# Substitutions in a minibinder against a bacterial Fido domain-containing protein

The target is a Fido domain-containing protein from bacteria.

Target sequence: MEPVRNDTTTDRRTAVELAKRLLVDLIWRTAKIEVDGVTFPDTQEIFDGRAPEGMSVDDIVTVNNIKRAWRFLLDNIDYPVDWQYIREYNRIIGEGLVRDAGRLREYGVRVGGTGWVPEIPAVESSQERVRGILEESEGEDTAMLLFGAVTRGQWFSDGNKRTALMVANHQLIHDGIGVFSIPPEDKAQFVSMLLRYYETGDYSRLSDWLSQNAVGHVPGGLTLAQSSGVVEKTNDAVNGMGIVPGVPLDGLDGGSGLLG

Starting binder sequence: SKKKKEEENKKIMKKLIELLEKLQNKDYSKEEKKEILKEIRENVKYLAKQGYKMIKFAYHSILGILYSEGILSKEEVEEALKALQ

Folding the sequences together gives this model.
């Protein structure tokens, strides 16, 4: 018998079903942060287990590792995110690409697009920062704070942004709040604010923007499928075409605005 | 007014459902399905402007299915994504 660790199980299950419904898109948005040329059709093919023509092996592995990180998230979503999960997300993301994936770096690194040079991380202080965030915040605030800490902490030699995205999603989905992604059309704005955050240490502008633009909420403890028959029928109609990849589809909708 | 916008949003959602049911019709050609997709895109653009950001995920899902079915080429999917914004 599995130990009882639920508490918001209905809301969590709703967020899990939302994530499964959106999985190809979430993988694609995560990959777009690092691989500017990755396309949605290429991501669909990788999700379906195929190797798209025209992609480099390293880019295919990059996308597939994000798919594996999402699988790990979904398999482990009943456990709260912590320092060990942060390292494991990085290990999965870097597998086959980064020799020291999942380990705190022991050398200096350069961050593209800025002259800012991060300090070499210390294990104790990095773990303490995570513990402090987890103890002093909850819900969406925790997700935003962890994203900021993982990105600017530069604890890993590579994959810090993708790790931060997975960590934020783990927190939001675990708490039944929603999913987290950078809209592809806003990538340039996101990068600009991220570089400013790197250079200044001031998270407020980026954090506000993320809260307003990057979180897809599950409304009121109801699934999108439960809260809007319109979105439910939309997914059913698409599924009836007989070509939907193997993730069960439930409704998608912000729902709260359809009172008439 | 707020109430008028809510009624319009409901109409657009209903239209979107009707368009998706049309895509299920096996008698439509590739070209006819592409025209239906254009109508779907306009409704998705409207709803996204109204704050229904999650509706863009539904549009992307439709593109993935049409791509997998061979109705859209890779280039056509990219064009359809750009046309949304």
């Amino acid at each position: 018998m599995e130990p009882v660790r639920n508490d918001t199980t209905t809301d969590r299950r709703t967020a899990v079903e939302l994530a499964k419904r959106l999985l190809v898109d979430l993988i694609w948005r995560t990959a777009k942060i690092e691989v500017d040329g990755v396309t949605f059709p290429d991501t669909q093919e990788i999700f379906d287990g195929r190797a798209p023509e025209g992609m480099s092996v390293d880019d295919i592995v990059t996308v597939n590792n994000i798919k594996r990180a999402w699988r790990f998230l979904l398999d482990n979503i009943d456990y709260p995110v912590d320092w060990q999960y942060i390292r494991e997300y990085n290990r999965i993301i870097g597998e086959g690409l980064v020799r020291d994936a999942g380990r705190l770096r022991e050398y200096g690194v350069r961050v593209g697009g800025t002259g800012w040079v991060p300090e070499i991380p210390a294990v104790e202080s990095s773990q303490e920062r995570v513990r402090g965030i987890l103890e002093e915040s909850e819900g969406e605030d925790t997700a935003m704070l962890l994203f900021g800490a993982v990105t600017r902490g530069q604890w890993f030699s590579d994959g810090n942004k993708r790790t931060a995205l997975m960590v934020a999603n783990h927190q939001l989905i675990h708490d039944g709040i929603g999913v987290f992604s950078i809209p592809p059309e806003d990538k340039a704005q996101f990068v600009s604010m991220l570089l400013r955050y790197y250079e200044t240490g001031d998270y407020s502008r980026l954090s506000d923007w993320l809260s307003q633009n990057a979180v897809g909420h599950v409304p009121g403890g109801l699934t999108l499928a439960q809260s809007s028959g319109v979105v439910e029928k939309t997914n059913d109609a698409v599924n009836g075409m007989g070509i939907v990849p193997g993730v069960p589809l439930d409704g998608l909708d912000g729902g709260s605005g359809l009172l008439g | 007014s707020k109430k008028k916008k809510e009624e319009e949003n409901k109409k657009i959602m209903k239209k979107l459902i009707e368009l998706l049911e049309k895509l299920q019709n096996k008698d439509y050609s590739k070209e006819e399905k592409k025209e239906i997709l254009k109508e779907i895109r306009e409704n998705v653009k409207y709803l996204a402007k109204q704050g229904y950001k999650m509706i863009k995920f539904a549009y992307h899902s439709i593109l993935g299915i049409l791509y997998s079915e061979g109705i859209l080429s890779k280039e056509e999917v990219e064009e359809a994504l750009k046309a949304l914004q």

All structures and binding outcomes here come from calculation, and none has been measured.

## Trial 1: I17Y and E78I

Predicted binding is weaker with I17Y and E78I. In binder helix 1, I17 rests against target K233, whereas Y17 only grazes target D236 and G240. In helix 4, I78 keeps the glutamate's contact with target T39 and adds P41. The binder also moves, and neither substitution can be blamed individually. The starting design remains the incumbent, the best design so far.

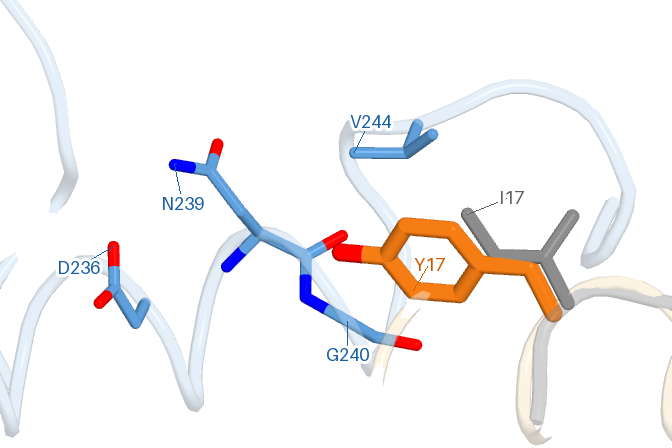
I17Y near target D236, N239, G240 and V244, with the old binder overlaid on the new pose, the old side chain gray, the new one orange and target residues blue. Here and below, any dashes link polar atoms that lie close in one sampled model; the description keeps to bonds found in a majority of the models.

## Trial 2: Y67F

Y67F leaves the modelled interface about as good as before. Removing this helix 3 hydroxyl costs a hydrogen bond to target E45, but the ring still lies against target P41 and E45 and now meets Q44. As the binder shifts, its K74 leaves target T39 and gains a salt bridge to E45, which may compensate. The incumbent keeps tyrosine.

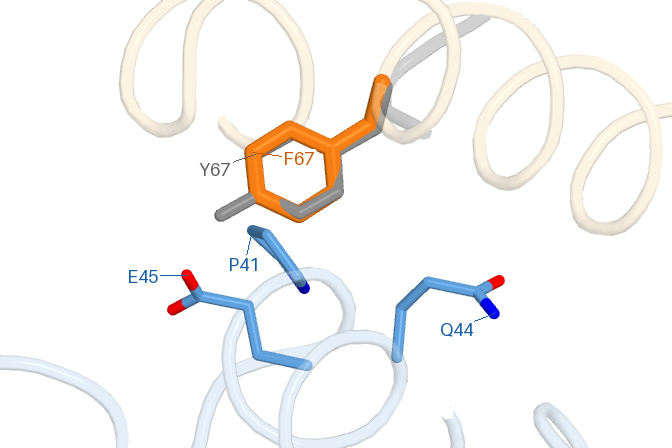
Y67F beside target P41, Q44 and E45, with the old binder overlaid on the new pose.

## Trial 3: M54L

The calculation disfavors M54L. In binder helix 3, M54 sits against target L18 and G216; with leucine, the binder has no reliable placement. A branched side chain may fit less easily in this setting, but there are no dependable new contacts to confirm that. The incumbent stands.

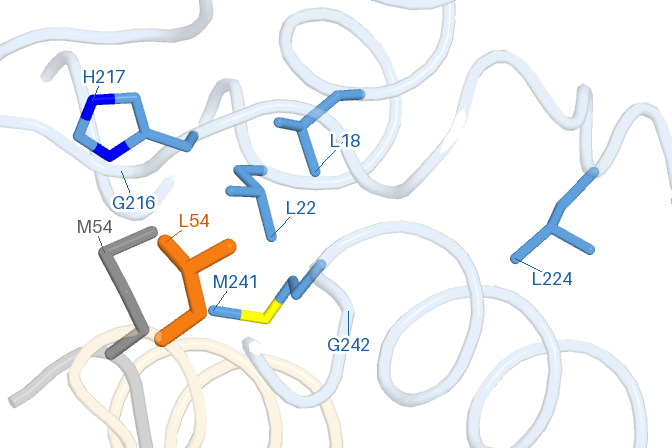
M54L with target L18, L22, G216, H217, L224, M241 and G242.

## Trial 4: K56R

The predicted effect of K56R is negative, and it is dropped. The helix 3 lysine only brushes target E185. Arginine preserves the positive charge, yet the resulting complex is too uncertain to interpret, so the contacts leave the loss unexplained.

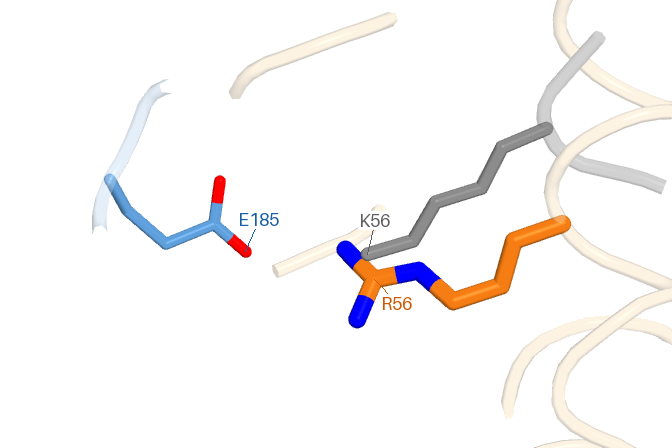
K56R near target E185.

## Trial 5: E69R

With E69R, the modelled interface deteriorates sharply. The helix 3 glutamate has only marginal contact with target M241 and I243, and the arginine variant yields no trustworthy binding arrangement. Charge reversal or extra length could be responsible, though the contacts do not say. The incumbent is retained.

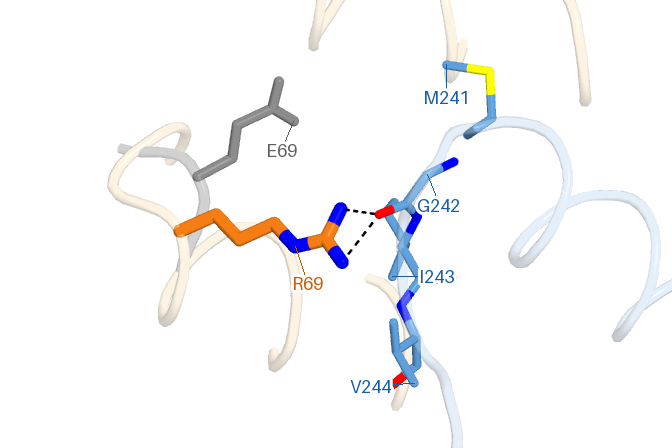
E69R near target M241, G242, I243 and V244.

## Trial 6: F57M

F57M is strongly favored by the calculation. At this helix 3 position, both side chains contact the target's helical residues L22, D25, L26 and R29. The gain therefore probably reflects fit: flexible methionine can follow a surface that a rigid ring may crowd. The binder resettles, its E78 reaching target P41 and its K74 leaving target T39. This design becomes the incumbent.

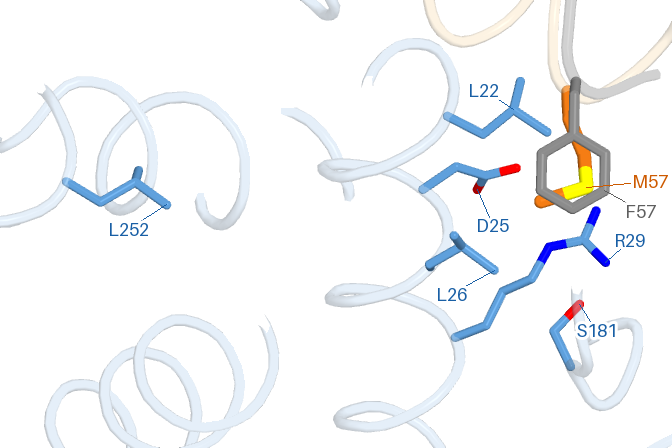
F57M among target L22, D25, L26, R29, S181 and L252.

## Trial 7: K14I and S68L

Together, K14I and S68L make predicted binding much weaker. Binder position 14, in helix 1, has no persistent target contact with either residue. In helix 3, S68 hydrogen-bonds to target D48, while L68 lies against target Q44 and D48 without that bond. Binder I62 also loses target M241, and binder E78 loses target P41. Covering a carboxylate with a nonpolar group is a plausible cost, although S68L is not tested alone. Both are discarded.

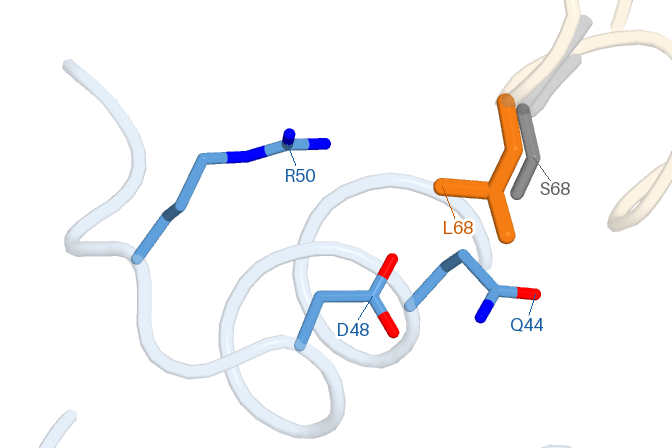
S68L beside target Q44, D48 and R50.

## Trial 8: M54L and A58V

The modelled interface improves with M54L and A58V, both in helix 3. L54 keeps methionine's contacts with target L18 and G216. Binder A58 lightly touches target L22 and V238; in the adjusted pose, V58 lightly touches L22, T234 and N235. M54L alone was disfavored in trial 3, so its effect may depend on V58, on the newly present M57, or on both. The pair enters the incumbent.

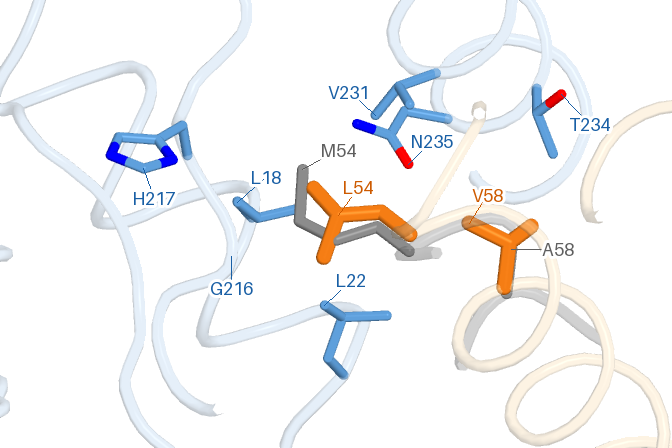
M54L and A58V with target L18, L22, G216, H217, V231, T234 and N235.

## Trial 9: Y67F and E78F

Combining Y67F with E78F has an essentially neutral predicted effect. F67 retains target P41, Q44 and E45 but lacks the hydrogen bond to E45. F78 meets target T39 and P41, just as glutamate does, suggesting that this contact needs no charge. With a change in pose, binder K74 forms a salt bridge to target E45 and binder Q24 reaches target I243. Neither substitution is kept.

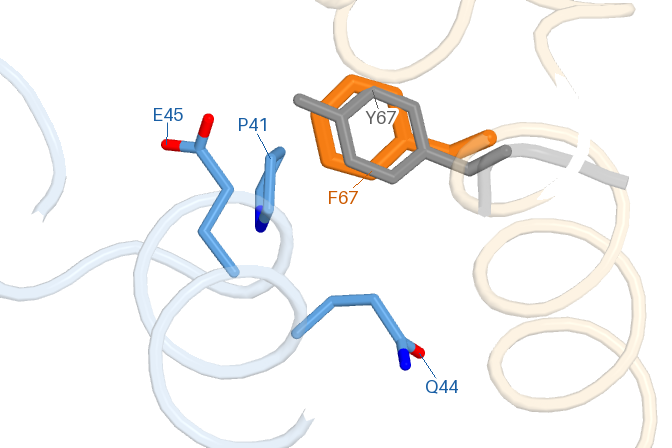
Y67F against target P41, Q44 and E45.

## Trial 10: Q85N

Predicted binding hardly changes with Q85N. The binder's terminal glutamine has no lasting target contact, and the shorter asparagine only skims target E185 after the binder moves. Such a peripheral amide probably contributes little. The incumbent stays.

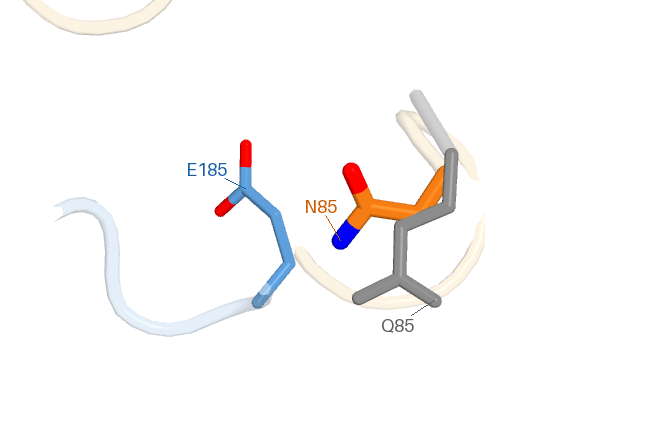
Q85N near target E185.

## Trial 11: M13Y and M57F

The calculation strongly disfavors M13Y with M57F. In helix 1, Y13 keeps methionine's contact with target V230 and adds packing and backbone hydrogen bonds at target K233 and T234. F57 meets the same target residues as M57: L22, D25, L26 and R29. However, the binder moves, its S61 losing a hydrogen bond to the target R21 backbone and its E78 losing target P41. Trial 6 makes the restored ring the likelier cause, though Y13 may contribute. The incumbent holds.

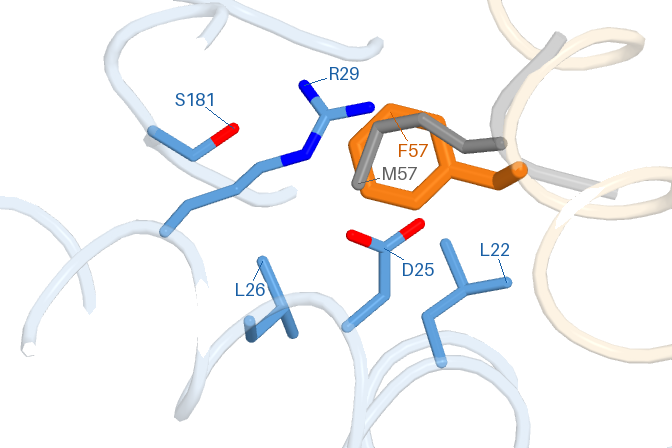
M57F among target L22, D25, L26, R29 and S181.

## Trial 12: L23K and S61T

L23K and S61T have a large negative predicted effect. In helix 1, lysine gives up leucine's faint contact with target M241. In helix 3, threonine preserves serine's hydrogen bond to the target R21 backbone. These small differences do not account for the loss; the new charge or the added methyl group could be poorly accommodated. Neither is carried forward.

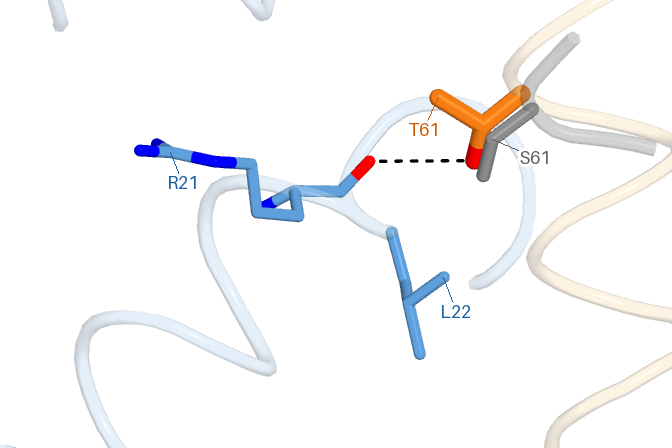
S61T beside target R21 and L22.

## Trial 13: L20W and L54P

Predicted binding becomes far weaker with L20W and L54P. Binder position 20, in helix 1, exchanges target T234 and A237 for M241 as the binder repositions. P54 loses leucine's contacts with target L18 and G216 and only grazes L222. Proline offers less nonpolar reach and could distort helix 3, but the bulky tryptophan may share responsibility. The incumbent is unchanged.

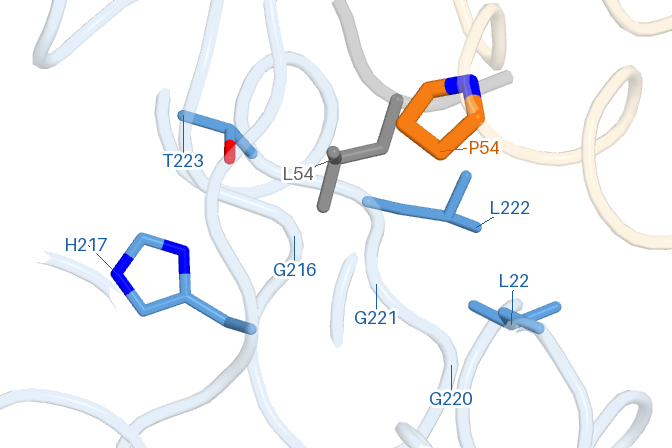
L54P with target L22, G216, H217, G220, G221, L222 and T223.

## Trial 14: L81M

The predicted effect of L81M is positive. In helix 4, leucine just reaches target F40, whereas methionine, with some movement of the binder, nestles against both W28 and F40. Its longer, unbranched chain and polarizable sulfur probably suit these aromatic rings. M81 joins the incumbent.

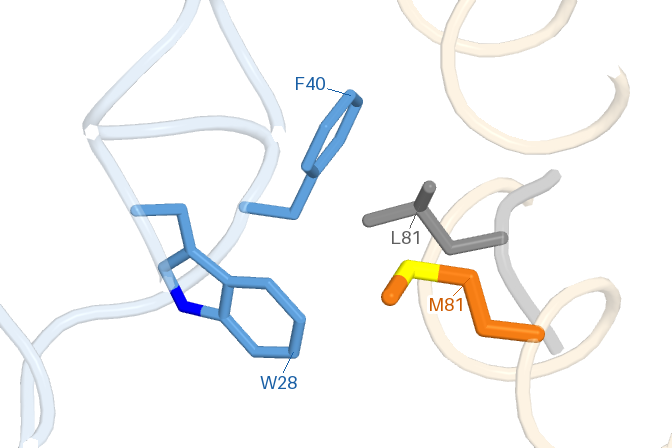
L81M against target W28 and F40.

## Trial 15: Y67F

On this incumbent, Y67F is neither favored nor disfavored by the calculation. The ring keeps target P41, Q44 and E45 and loses the hydrogen bond to E45. No compensating salt bridge appears this time, suggesting that the hydroxyl itself adds little. Tyrosine stays.

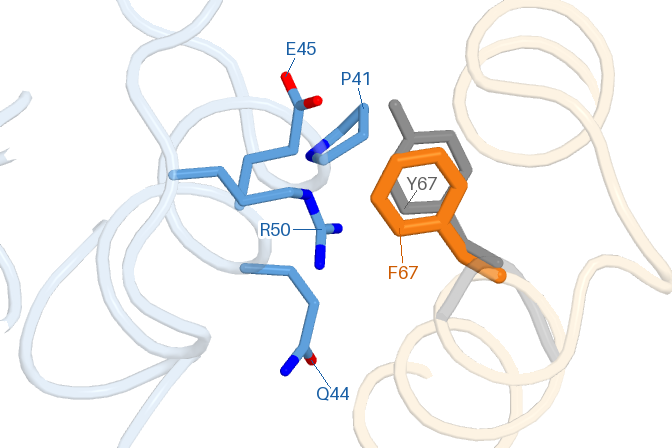
Y67F with target P41, Q44, E45 and R50.

## Trial 16: L54F and M81Y

The modelled interface deteriorates greatly under L54F and M81Y. F54 keeps target L18 and G216 and extends to H217 and V218. Y81 loses methionine's contacts with target W28 and F40 and merely brushes R29. In the altered pose, binder H60 gains target W28 while binder E78 loses target T39. Either ring may be too bulky, and the lost packing at position 81 is a plausible cost. Both are set aside.

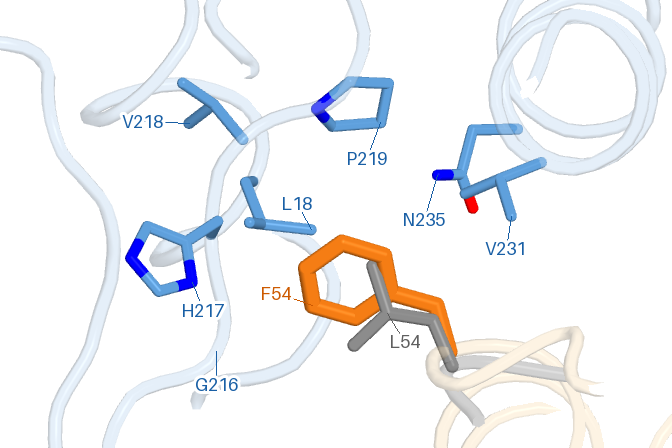
L54F near target L18, G216, H217, V218, P219, V231 and N235, with the old binder overlaid on the new pose.

## Trial 17: Q24N

Q24N leaves predicted binding roughly level. In helix 1, glutamine rests on the target's loop residue P245; after a shift of the binder, asparagine makes only glancing contact with target G240, M241 and I243. The P245 contact thus seems dispensable. The incumbent keeps Q24.

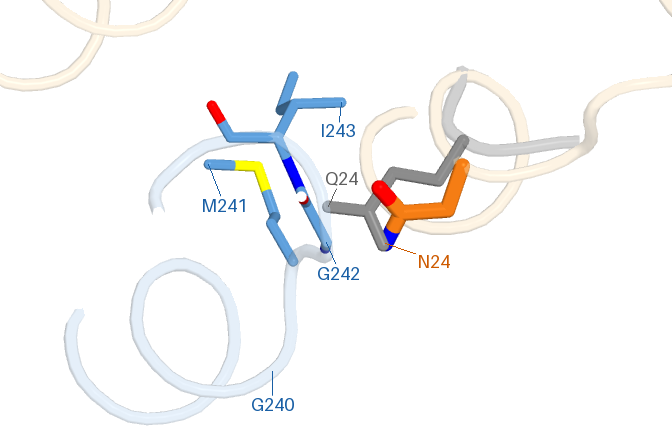
Q24N near target G240, M241, G242 and I243, with the old binder overlaid on the new pose.

## The final design

The best design is the incumbent from trial 14, carrying M54L, F57M, A58V and L81M. Its interface is modelled with confidence, and its predicted binding is much stronger than that of the starting design.

Final binder sequence: SKKKKEEENKKIMKKLIELLEKLQNKDYSKEEKKEILKEIRENVKYLAKQGYKLIKMVYHSILGILYSEGILSKEEVEEAMKALQ

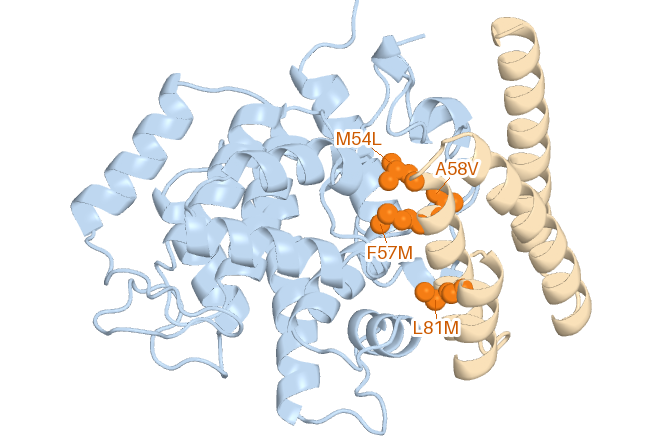
The whole final complex, with the target pale blue, the binder pale orange and side chains that differ from the start shown as orange spheres.

## What this target wants from a binder

The predictions favor flexible, nonpolar side chains at key sites on binder helices 3 and 4. The clearest preferences are methionine at 57, against target L22, D25, L26 and R29, and methionine at 81, against target W28 and F40. Leucine at 54 covers target L18 and G216, but is favored only in a design that also has M57 and V58.

Polar contacts surround this packing. Binder H60 hydrogen-bonds to target D25, and binder S68 to target Q44 and D48. Binder K53 and S61 bond to the target backbone at Q212 and R21, respectively, while binder K74 pairs with target D42. None of these is shown to be essential on its own. Target P41 is covered by binder Y67, K74, V77 and E78, and either tyrosine or phenylalanine serves at 67.

The calculations argue against phenylalanine at binder position 57 and arginine at 56 or 69. Proline or phenylalanine at 54, leucine at 68 and tyrosine at 81 also warrant caution, although each appears only within a disfavored pair. Overall, the predictions favor side chains that fit the target's surface, and extra bulk or additional contacts do not guarantee a gain.